# Designing a minibinder against a bacterial HPt domain-containing protein

The target is a bacterial HPt domain-containing protein.

Target sequence: MPDEQEPVLNKQAALELCDDDEELFLEIVVAYLEDAIEHSRQLLFALEAGDAHEVEERAHALKGASANICAGPVREAALQLERAGRNKDLSQTPQLYKVFKKEFERLLEYLKSLPPPSEGG

Starting minibinder: SLARRILLVIYRLAEPIYYGGKNDDDDDDDDFFRFFFKAVKRRAKKEKNPKLAEIADKLEKMYEKVKKSKSKKAFEAFLEELEKLIEELEKD

Predicted complex (target, then binder):
């Protein structure tokens, strides 16, 4: 039996936000990839440094970015890291980050499989 | 026109945030437009439509001021400007 994990992205919801304009959706995906990859690197650096404020800031950015493309699992994992940073309690963040990394890699693999935005005719 | 469609998407997404009754907007998750403005500007460049890019930049700056002020009047002014720009694009 396959695991019944929530999809990495609710594509129908994301397209509805874009008025079913697939080209606009693909442009948003490009913007998400550029932003989220950098914030993910900064999050790891913050976790390694034990910098709770930076953990909160980077996780908050990832939560918001993931919501913008309807990527629920990554958004939820980022929320847990944001809460840890906000509470200044990083004792559970190795496990929280493991979940986030797994979900983020799944999302990136999916997004990179999408066709690129059109270059025009 | 594509420019008009993109602006209508932005308007539609902004309206529920306002009518959600949040005068004190503490929910940063509602900062939904961060990527839409980037996407609109990228699309305008590919389509060689500098007017749309200029409009998107103007709207992005207005929206940032609305967020910082948390003013209902500033948010309503943003929505009015968006409606005006949509009307101008519909003339094309």
């Amino acid at each position: 039996m396959p695991d019944e994990q929530e999809p990495v992205l609710n594509k129908q919801a994301a397209l509805e936000l874009c008025d079913d304009d697939e080209e606009l959706f693909l442009e948003i995906v490009v913007a998400y990839l550029e932003d989220a990859i950098e914030h993910s690197r900064q999050l790891l650096f913050a976790l390694e440094a034990g910098d709770a404020h930076e953990v909160e800031e980077r996780a908050h950015a990832l939560k918001g970015a993931s919501a913008n493309i309807c990527a629920g699992p990554v958004r939820e994992a980022a929320l847990q890291l944001e809460r840890a940073g906000r509470n200044k309690d990083l004792s559970q963040t190795p496990q929280l980050y493991k979940v986030f990394k797994k979900e983020f890699e799944r999302l990136l693999e999916y997004l990179k499989s999408l066709p690129p935005p059109s270059e025009g005719g | 026109s594509l420019a008009r469609r993109i602006l209508l998407v932005i308007y539609r997404l902004a309206e529920p945030i306002y009518y959600g009754g949040k005068n004190d907007d503490d929910d940063d998750d509602d900062d939904f437009f961060r990527f839409f403005f980037k996407a609109v500007k990228r699309r305008a460049k590919k389509e060689k439509n500098p007017k749309l890019a200029e409009i998107a930049d103007k709207l992005e700056k207005m929206y940032e001021k609305v967020k910082k002020s948390k003013s209902k009047k500033a948010f309503e002014a943003f929505l009015e400007e968006l409606e005006k720009l949509i009307e101008e694009l519909e003339k094309d």

All structures and binding outcomes here are computed, and none has been measured.

## Helix 1 and the target's Asp21

Round 1 tries R5Y, which ranks lower for predicted binding than the starting sequence. The binder's Arg5 lies against the target's Asp21 and forms a salt bridge with it. A neutral tyrosine cannot supply that charge pair, which may explain the drop, although the variant's pose is too uncertain to tell where the ring goes.

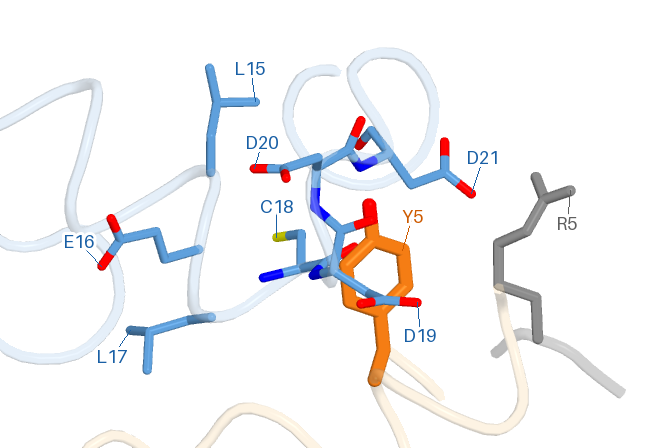
R5Y laid onto the starting pose near target Asp19, Asp20 and Asp21, with the old side chain gray, the new one orange and target residues blue. Throughout, dashed lines are the polar contacts of just the one model drawn; a bond that most other predictions lack is treated as absent in the text.

When L2H is introduced in round 2, the modelled complex is about as tight as before. The binder's Leu2 only grazes target Asp21, whereas histidine hydrogen-bonds to it and also rests against Glu23. The extra contacts bring no clear benefit, so leucine stays.

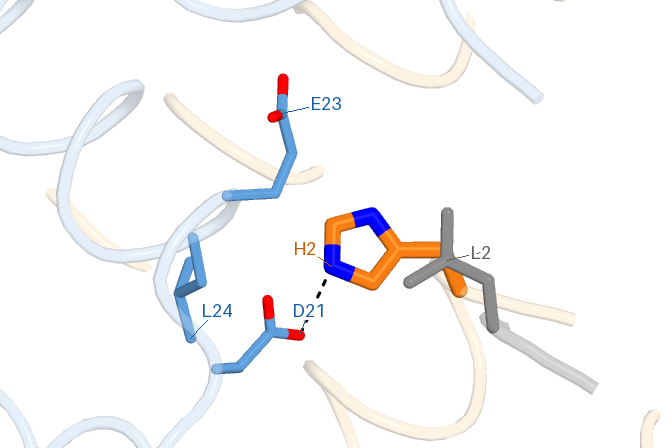
L2H beside target Asp21, Glu23 and Leu24.

## The face of helix 2 and the scaffold

In round 3, F35N makes little difference to predicted binding. The binder's Phe35 nestles among target Ala31, Tyr32, Asp35, Ala65 and Asn68, a surface that the smaller asparagine merely brushes. Binder Arg42 also loses its salt bridge to target Glu27. The contacts do not explain why this is tolerated, and the substitution is not kept.

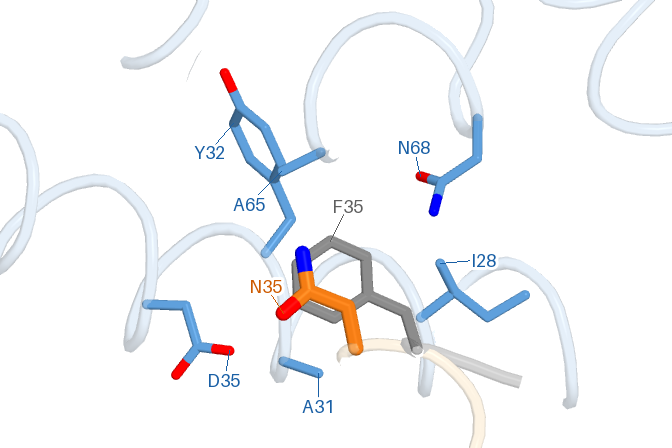
F35N among target Ala31, Tyr32, Asp35, Ala65 and Asn68.

Once D31A and F36Q are introduced in round 4, the design becomes a tighter binder in the model. The binder's new Ala31 sits against target His60, whereas the aspartate only skimmed Asn68. Binder position 36 trades hydrophobic packing on target Leu24 and Ile28 for a hydrogen bond to Asn68.

The pose shifts too, bringing binder Leu2 against target Glu27 and pairing binder Arg5 and Asp27 with target Glu23 and Arg86, respectively. Neither substitution can be credited alone. Both enter the parent sequence, the best design so far, from which each new variant is made.

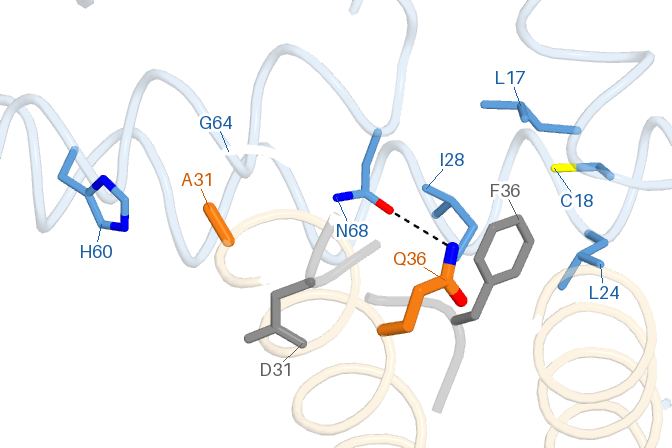
D31A and F36Q with target Leu24, Ile28, His60 and Asn68.

Modeling suggests that with L85Y, in round 5, the binder gains affinity. This helix 4 position makes no lasting contact with the target as either residue. Elsewhere, binder Asp26 gains a salt bridge to target Arg83, while binder Asp27 leaves the like-charged target Glu82 and loses its contacts with His60 and Arg86. The effect is presumably indirect, and Tyr85 is carried forward.

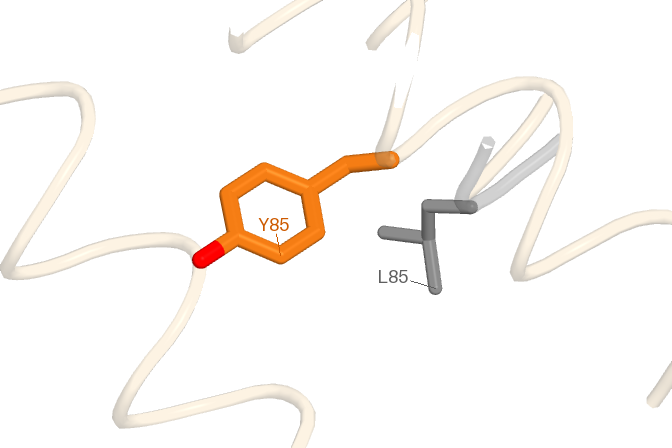
L85Y, with no target residue near enough to draw.

Round 6 tries A39L, which ranks far higher for predicted binding than the parent sequence. On helix 2, the binder's Ala39 hardly reaches target Ile28 and Ala31, but leucine packs against Ile28. The longer hydrophobic side chain plausibly fills a gap there, outweighing a lost hydrogen bond between binder Lys38 and target His39. Leu39 joins the parent sequence.

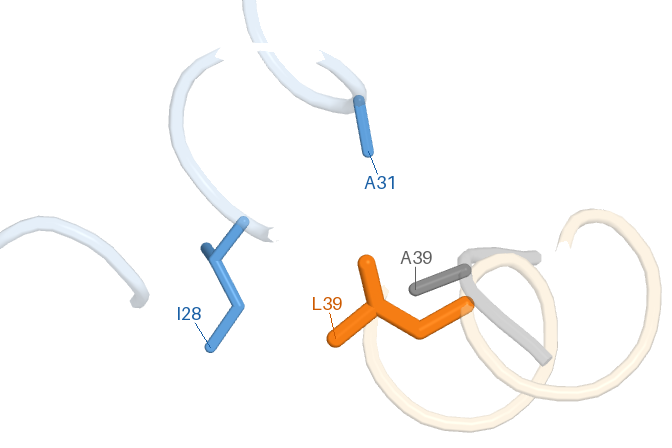
A39L beside target Ile28 and Ala31.

## Helices 1 and 2, the acidic loop and the tail

When L2H and F32N are introduced in round 7, the predicted complex is much weaker. Binder His2 hydrogen-bonds to target Asp21 and Glu27 and keeps leucine's contact with Leu24. Binder Asn32 retains a backbone hydrogen bond to target Asn68 but loses the ring's packing on Leu17, Ala67 and Asn68. The missing ring is the likelier cause, though L2H was neutral only in an earlier pose. Both are dropped.

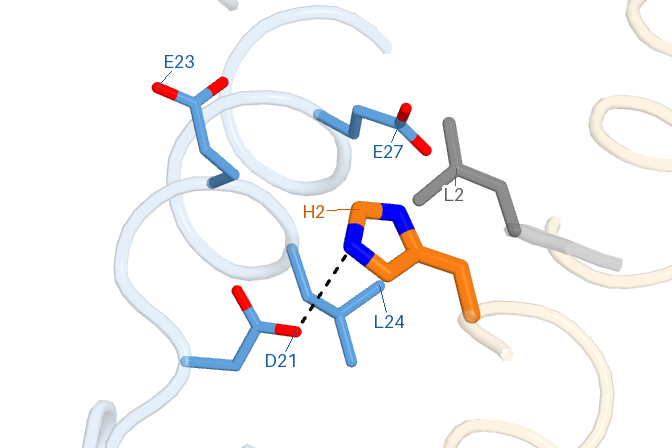
L2H with target Asp21, Glu23, Leu24 and Glu27.

D25Q, in round 8, leaves computed binding about the same. This binder loop residue holds target Arg86 through a backbone hydrogen bond, which glutamine preserves while adding some packing. The negative charge seems dispensable, but with nothing gained, Asp25 remains.

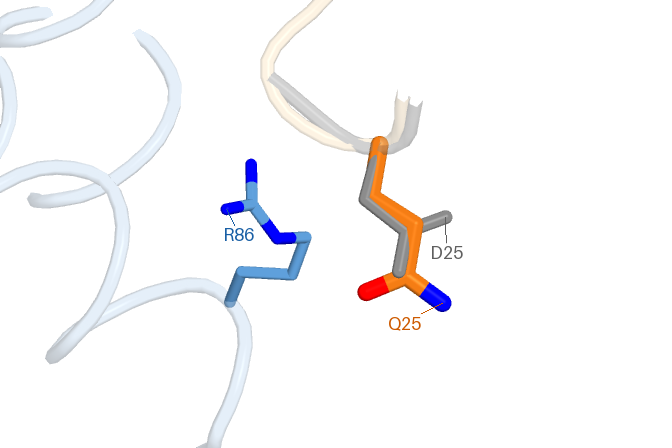
D25Q next to target Arg86.

Once F32T is introduced in round 9, the design is predicted to be a much weaker binder. Threonine keeps the backbone hydrogen bond to target Asn68 but does not span Leu17, Ala67 and Asn68 as phenylalanine does. Binder Asp25 and Asp26 also lose contacts. This single substitution supports the idea that the large nonpolar ring matters, and Phe32 stays.

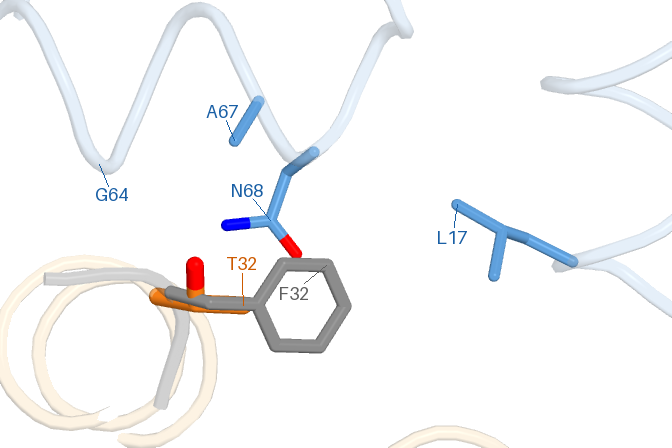
F32T among target Leu17, Gly64, Ala67 and Asn68.

Round 10 returns to F35N, and modeling suggests a large loss of affinity. Binder Asn35 packs only on target Asn68, giving up Ala31, Tyr32, Asp35 and Ala65, and the binder's loop loses backbone hydrogen bonds to target Lys63 and Arg86. Phe35 is retained. The same substitution was neutral in round 3, so the shifted pose may depend more on this ring. Tolerance in one background need not carry over to another.

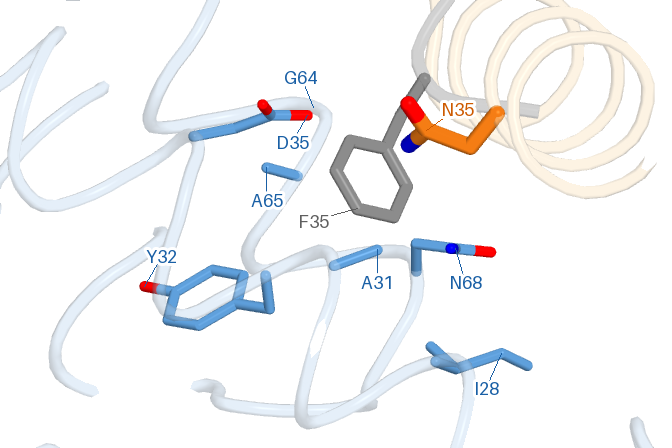
F35N with target Ala31, Tyr32, Asp35, Gly64, Ala65 and Asn68.

Benchmarked against the parent sequence, the K91N variant of round 11 ranks about equally for predicted binding. Neither side chain at this position in the binder's tail steadily touches the target. Binder Arg12 gains a contact with target Asp19 to no evident effect, and the parent sequence is unchanged.

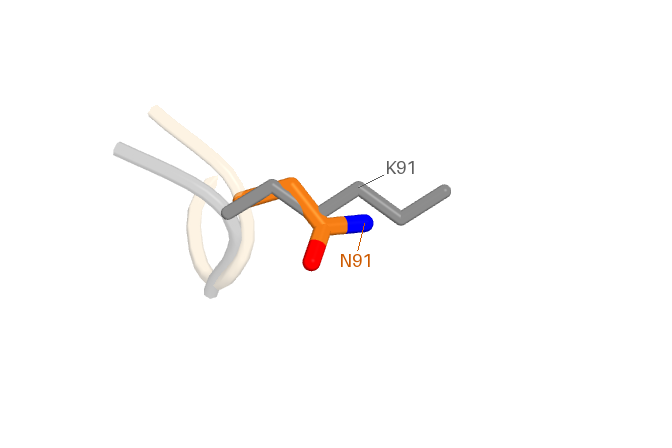
K91N, with no target residue within drawing range.

When D26L is introduced in round 12, the modelled complex is far weaker. The binder's Asp26 forms salt bridges with target Arg83 and Arg86, rests on Leu79 and makes a backbone hydrogen bond to Lys63. Leucine keeps none of this. Attraction to the arginines apparently outweighs any repulsion from nearby target Glu82, so aspartate stays.

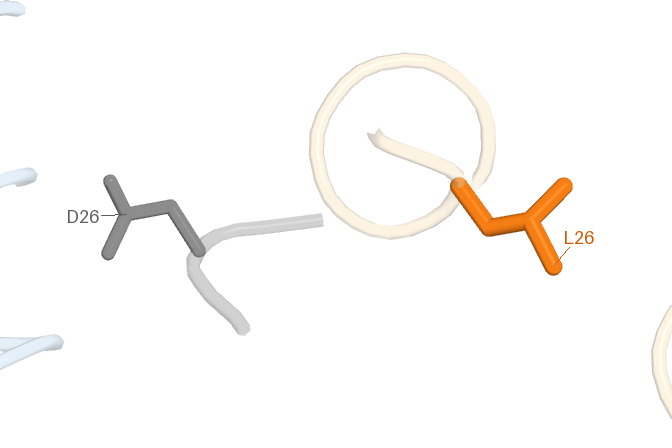
D26L with the old binder laid onto the new pose and no target residue close enough to draw.

In round 13, F32Q and F35Y together make predicted binding much weaker. Binder Gln32 still touches target Ala67 and keeps its backbone bond to Asn68, but loses Leu17. Binder Tyr35 hydrogen-bonds to the backbone of target Tyr32 and packs on Gly64, Ala65 and Asn68, no longer on Ala31 or Asp35. Added polarity may suit these sites poorly, but the two effects cannot be separated. Neither is kept.

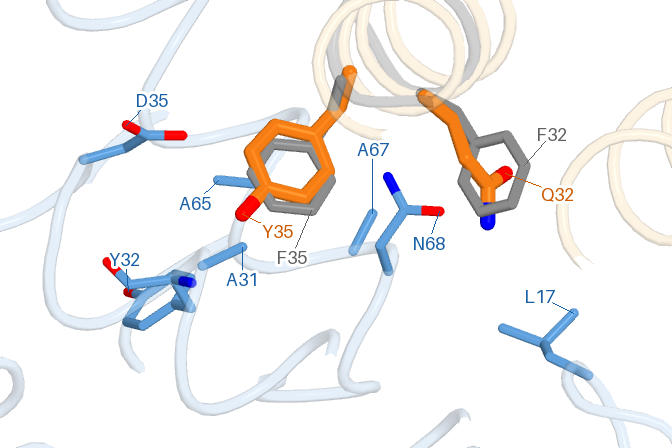
F32Q and F35Y among target Leu17, Tyr32, Ala65, Ala67 and Asn68.

## Around the target's Leu24 and Glu27

Once L2M and L39K are introduced in round 14, the design is expected to bind far more weakly. Binder Met2 keeps leucine's contacts with target Leu24 and Glu27 and adds Glu23. Binder Lys39 still reaches target Ile28 but brings a charge to a hydrophobic contact, and binder Phe32 comes off target Leu17. Lysine is the more natural suspect, though it is not tested alone. The pair is discarded.

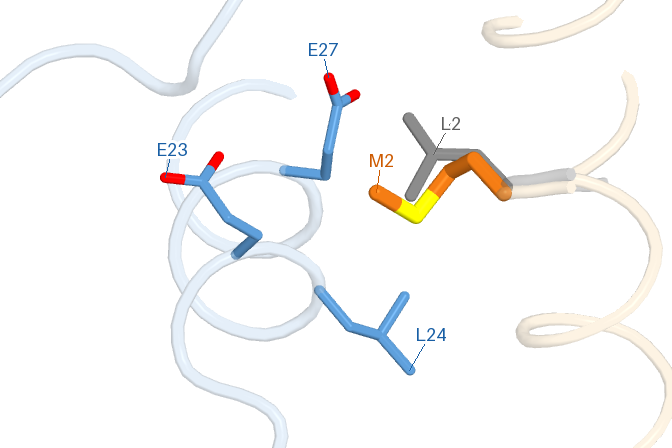
L2M beside target Glu23, Leu24 and Glu27.

Modeling suggests that with I6R and K46V, in round 15, the binder loses a great deal of affinity. Binder Ile6 only grazes target Leu24, whereas arginine packs against it and pairs with Glu27. Valine removes binder Lys46's own salt bridge to that glutamate, and binder Leu2 loses its packing. The arginine may displace Leu2, but either substitution could be responsible, and both are rejected.

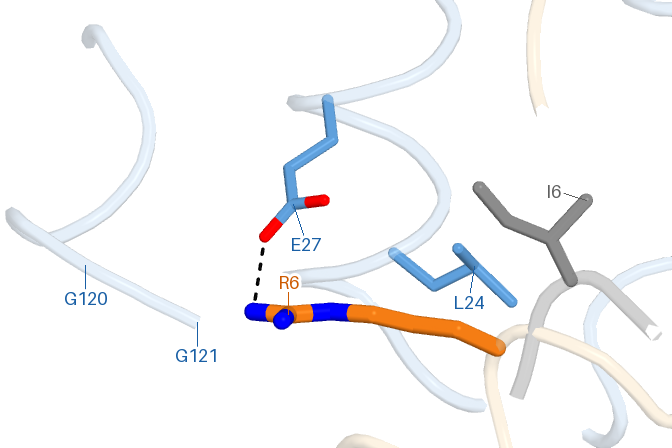
I6R with target Leu24, Glu27, Gly120 and Gly121.

Against the parent sequence, the L2G variant of round 16 ranks lower for computed binding. Glycine has no side chain to lay on target Leu24 and Glu27, and salt bridges from binder Arg5 to target Glu23 and from binder Arg42 to target Glu27 also vanish. Leu2 probably helps seat this end of helix 1, and it stays.

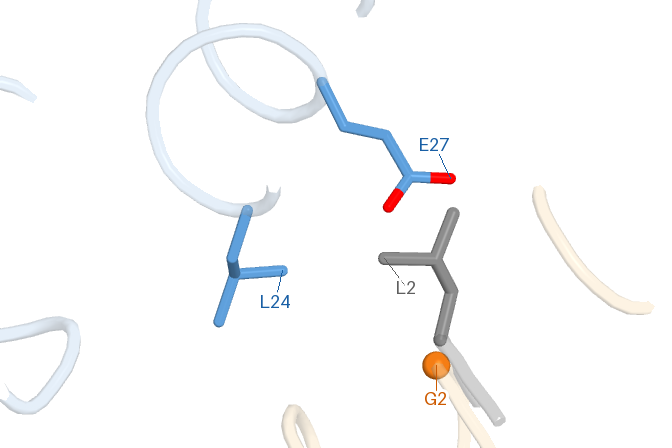
L2G near target Leu24 and Glu27.

## The target's backbone edge and hydrophobic surface

When R12W is introduced in round 17, the predicted complex is weaker. The binder's Arg12 donates hydrogen bonds to the backbone of target Glu16 and Leu17, while tryptophan finds no stable contact. A long, flexible donor seems to suit these carbonyls better than a rigid ring, and arginine is retained.

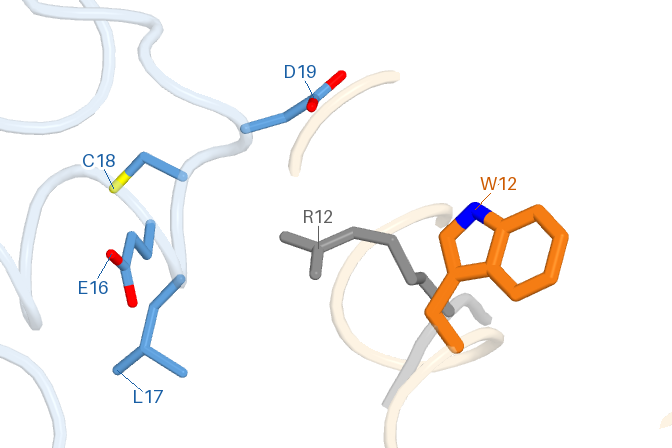
R12W beside target Glu16, Leu17, Cys18 and Asp19.

F35A, in round 18, makes modelled binding much weaker. Alanine only skims target Gly64, Ala65 and Asn68, leaving most of the ring's site uncovered. Binder Asp26 also loses its salt bridges, and binder Phe32 leaves target Leu17. As in round 10, Phe35 appears to steady the wider interface in this background, and it stays.

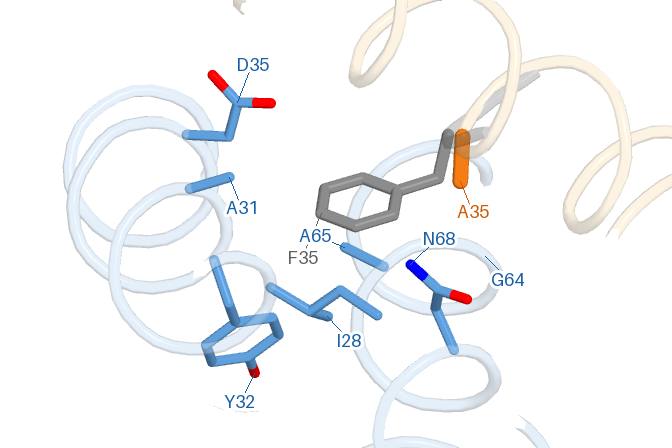
F35A among target Ala31, Tyr32, Gly64, Ala65 and Asn68.

Once L39P is introduced in round 19, the design becomes a far weaker binder in the model. Proline still touches target Ile28 and adds Ala31, but the binder's loop loses contacts with target Lys63 and Leu79. Proline lacks the amide hydrogen needed for helical hydrogen bonding, so distortion of helix 2 is a plausible cause. Leu39 is kept.

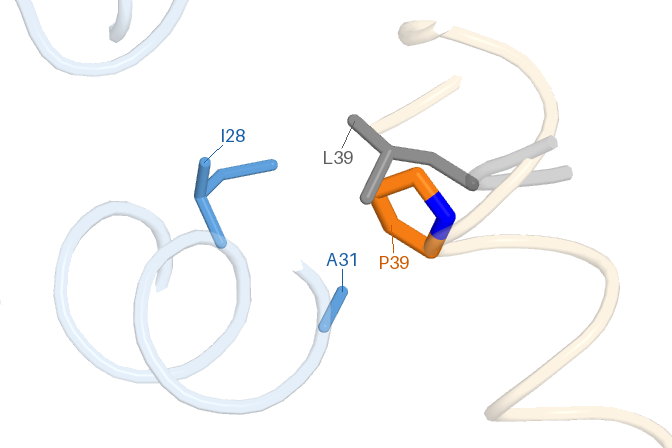
L39P next to target Ile28 and Ala31.

## The whole interface

The best design carries D31A, F36Q, A39L and L85Y. It ranks far above the start for predicted binding, and its interface is modelled with confidence.

Final sequence: SLARRILLVIYRLAEPIYYGGKNDDDDDDDAFFRFQFKLVKRRAKKEKNPKLAEIADKLEKMYEKVKKSKSKKAFEAFLEELEKYIEELEKD

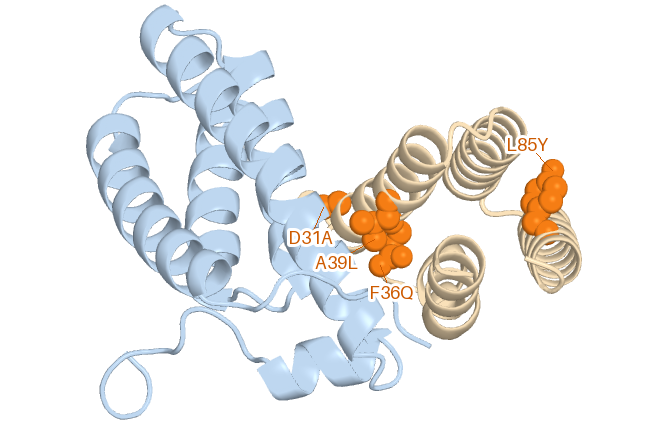
The final complex, with the target pale blue, the binder pale orange and side chains that differ from the start as orange spheres.

The predictions favor a hydrophobic center on the binder's helix 2: Phe32 against target Leu17, Ala67 and Asn68, Phe35 against target Tyr32 and its neighbors, and Leu39 against target Ile28. The binder's small Ala31 and hydrogen-bonding Gln36 are supported only as a pair, and Tyr85 seems to help indirectly.

Around that center, the models favor complementary polar groups. Binder Asp26 meets target Arg83 and Arg86, binder Arg5 meets target Asp21 and Glu23, and binder Arg12 reaches the target backbone. Binder Arg42, Arg43 and Lys46 all pair with target Glu27, although none is tested alone, and binder Leu2 adds packing nearby.

In the final pose, the predictions argue against smaller or more polar replacements for either central phenylalanine. They also disfavor leucine at binder position 26, glycine at 2, tryptophan at 12, and proline or possibly a charged residue at 39.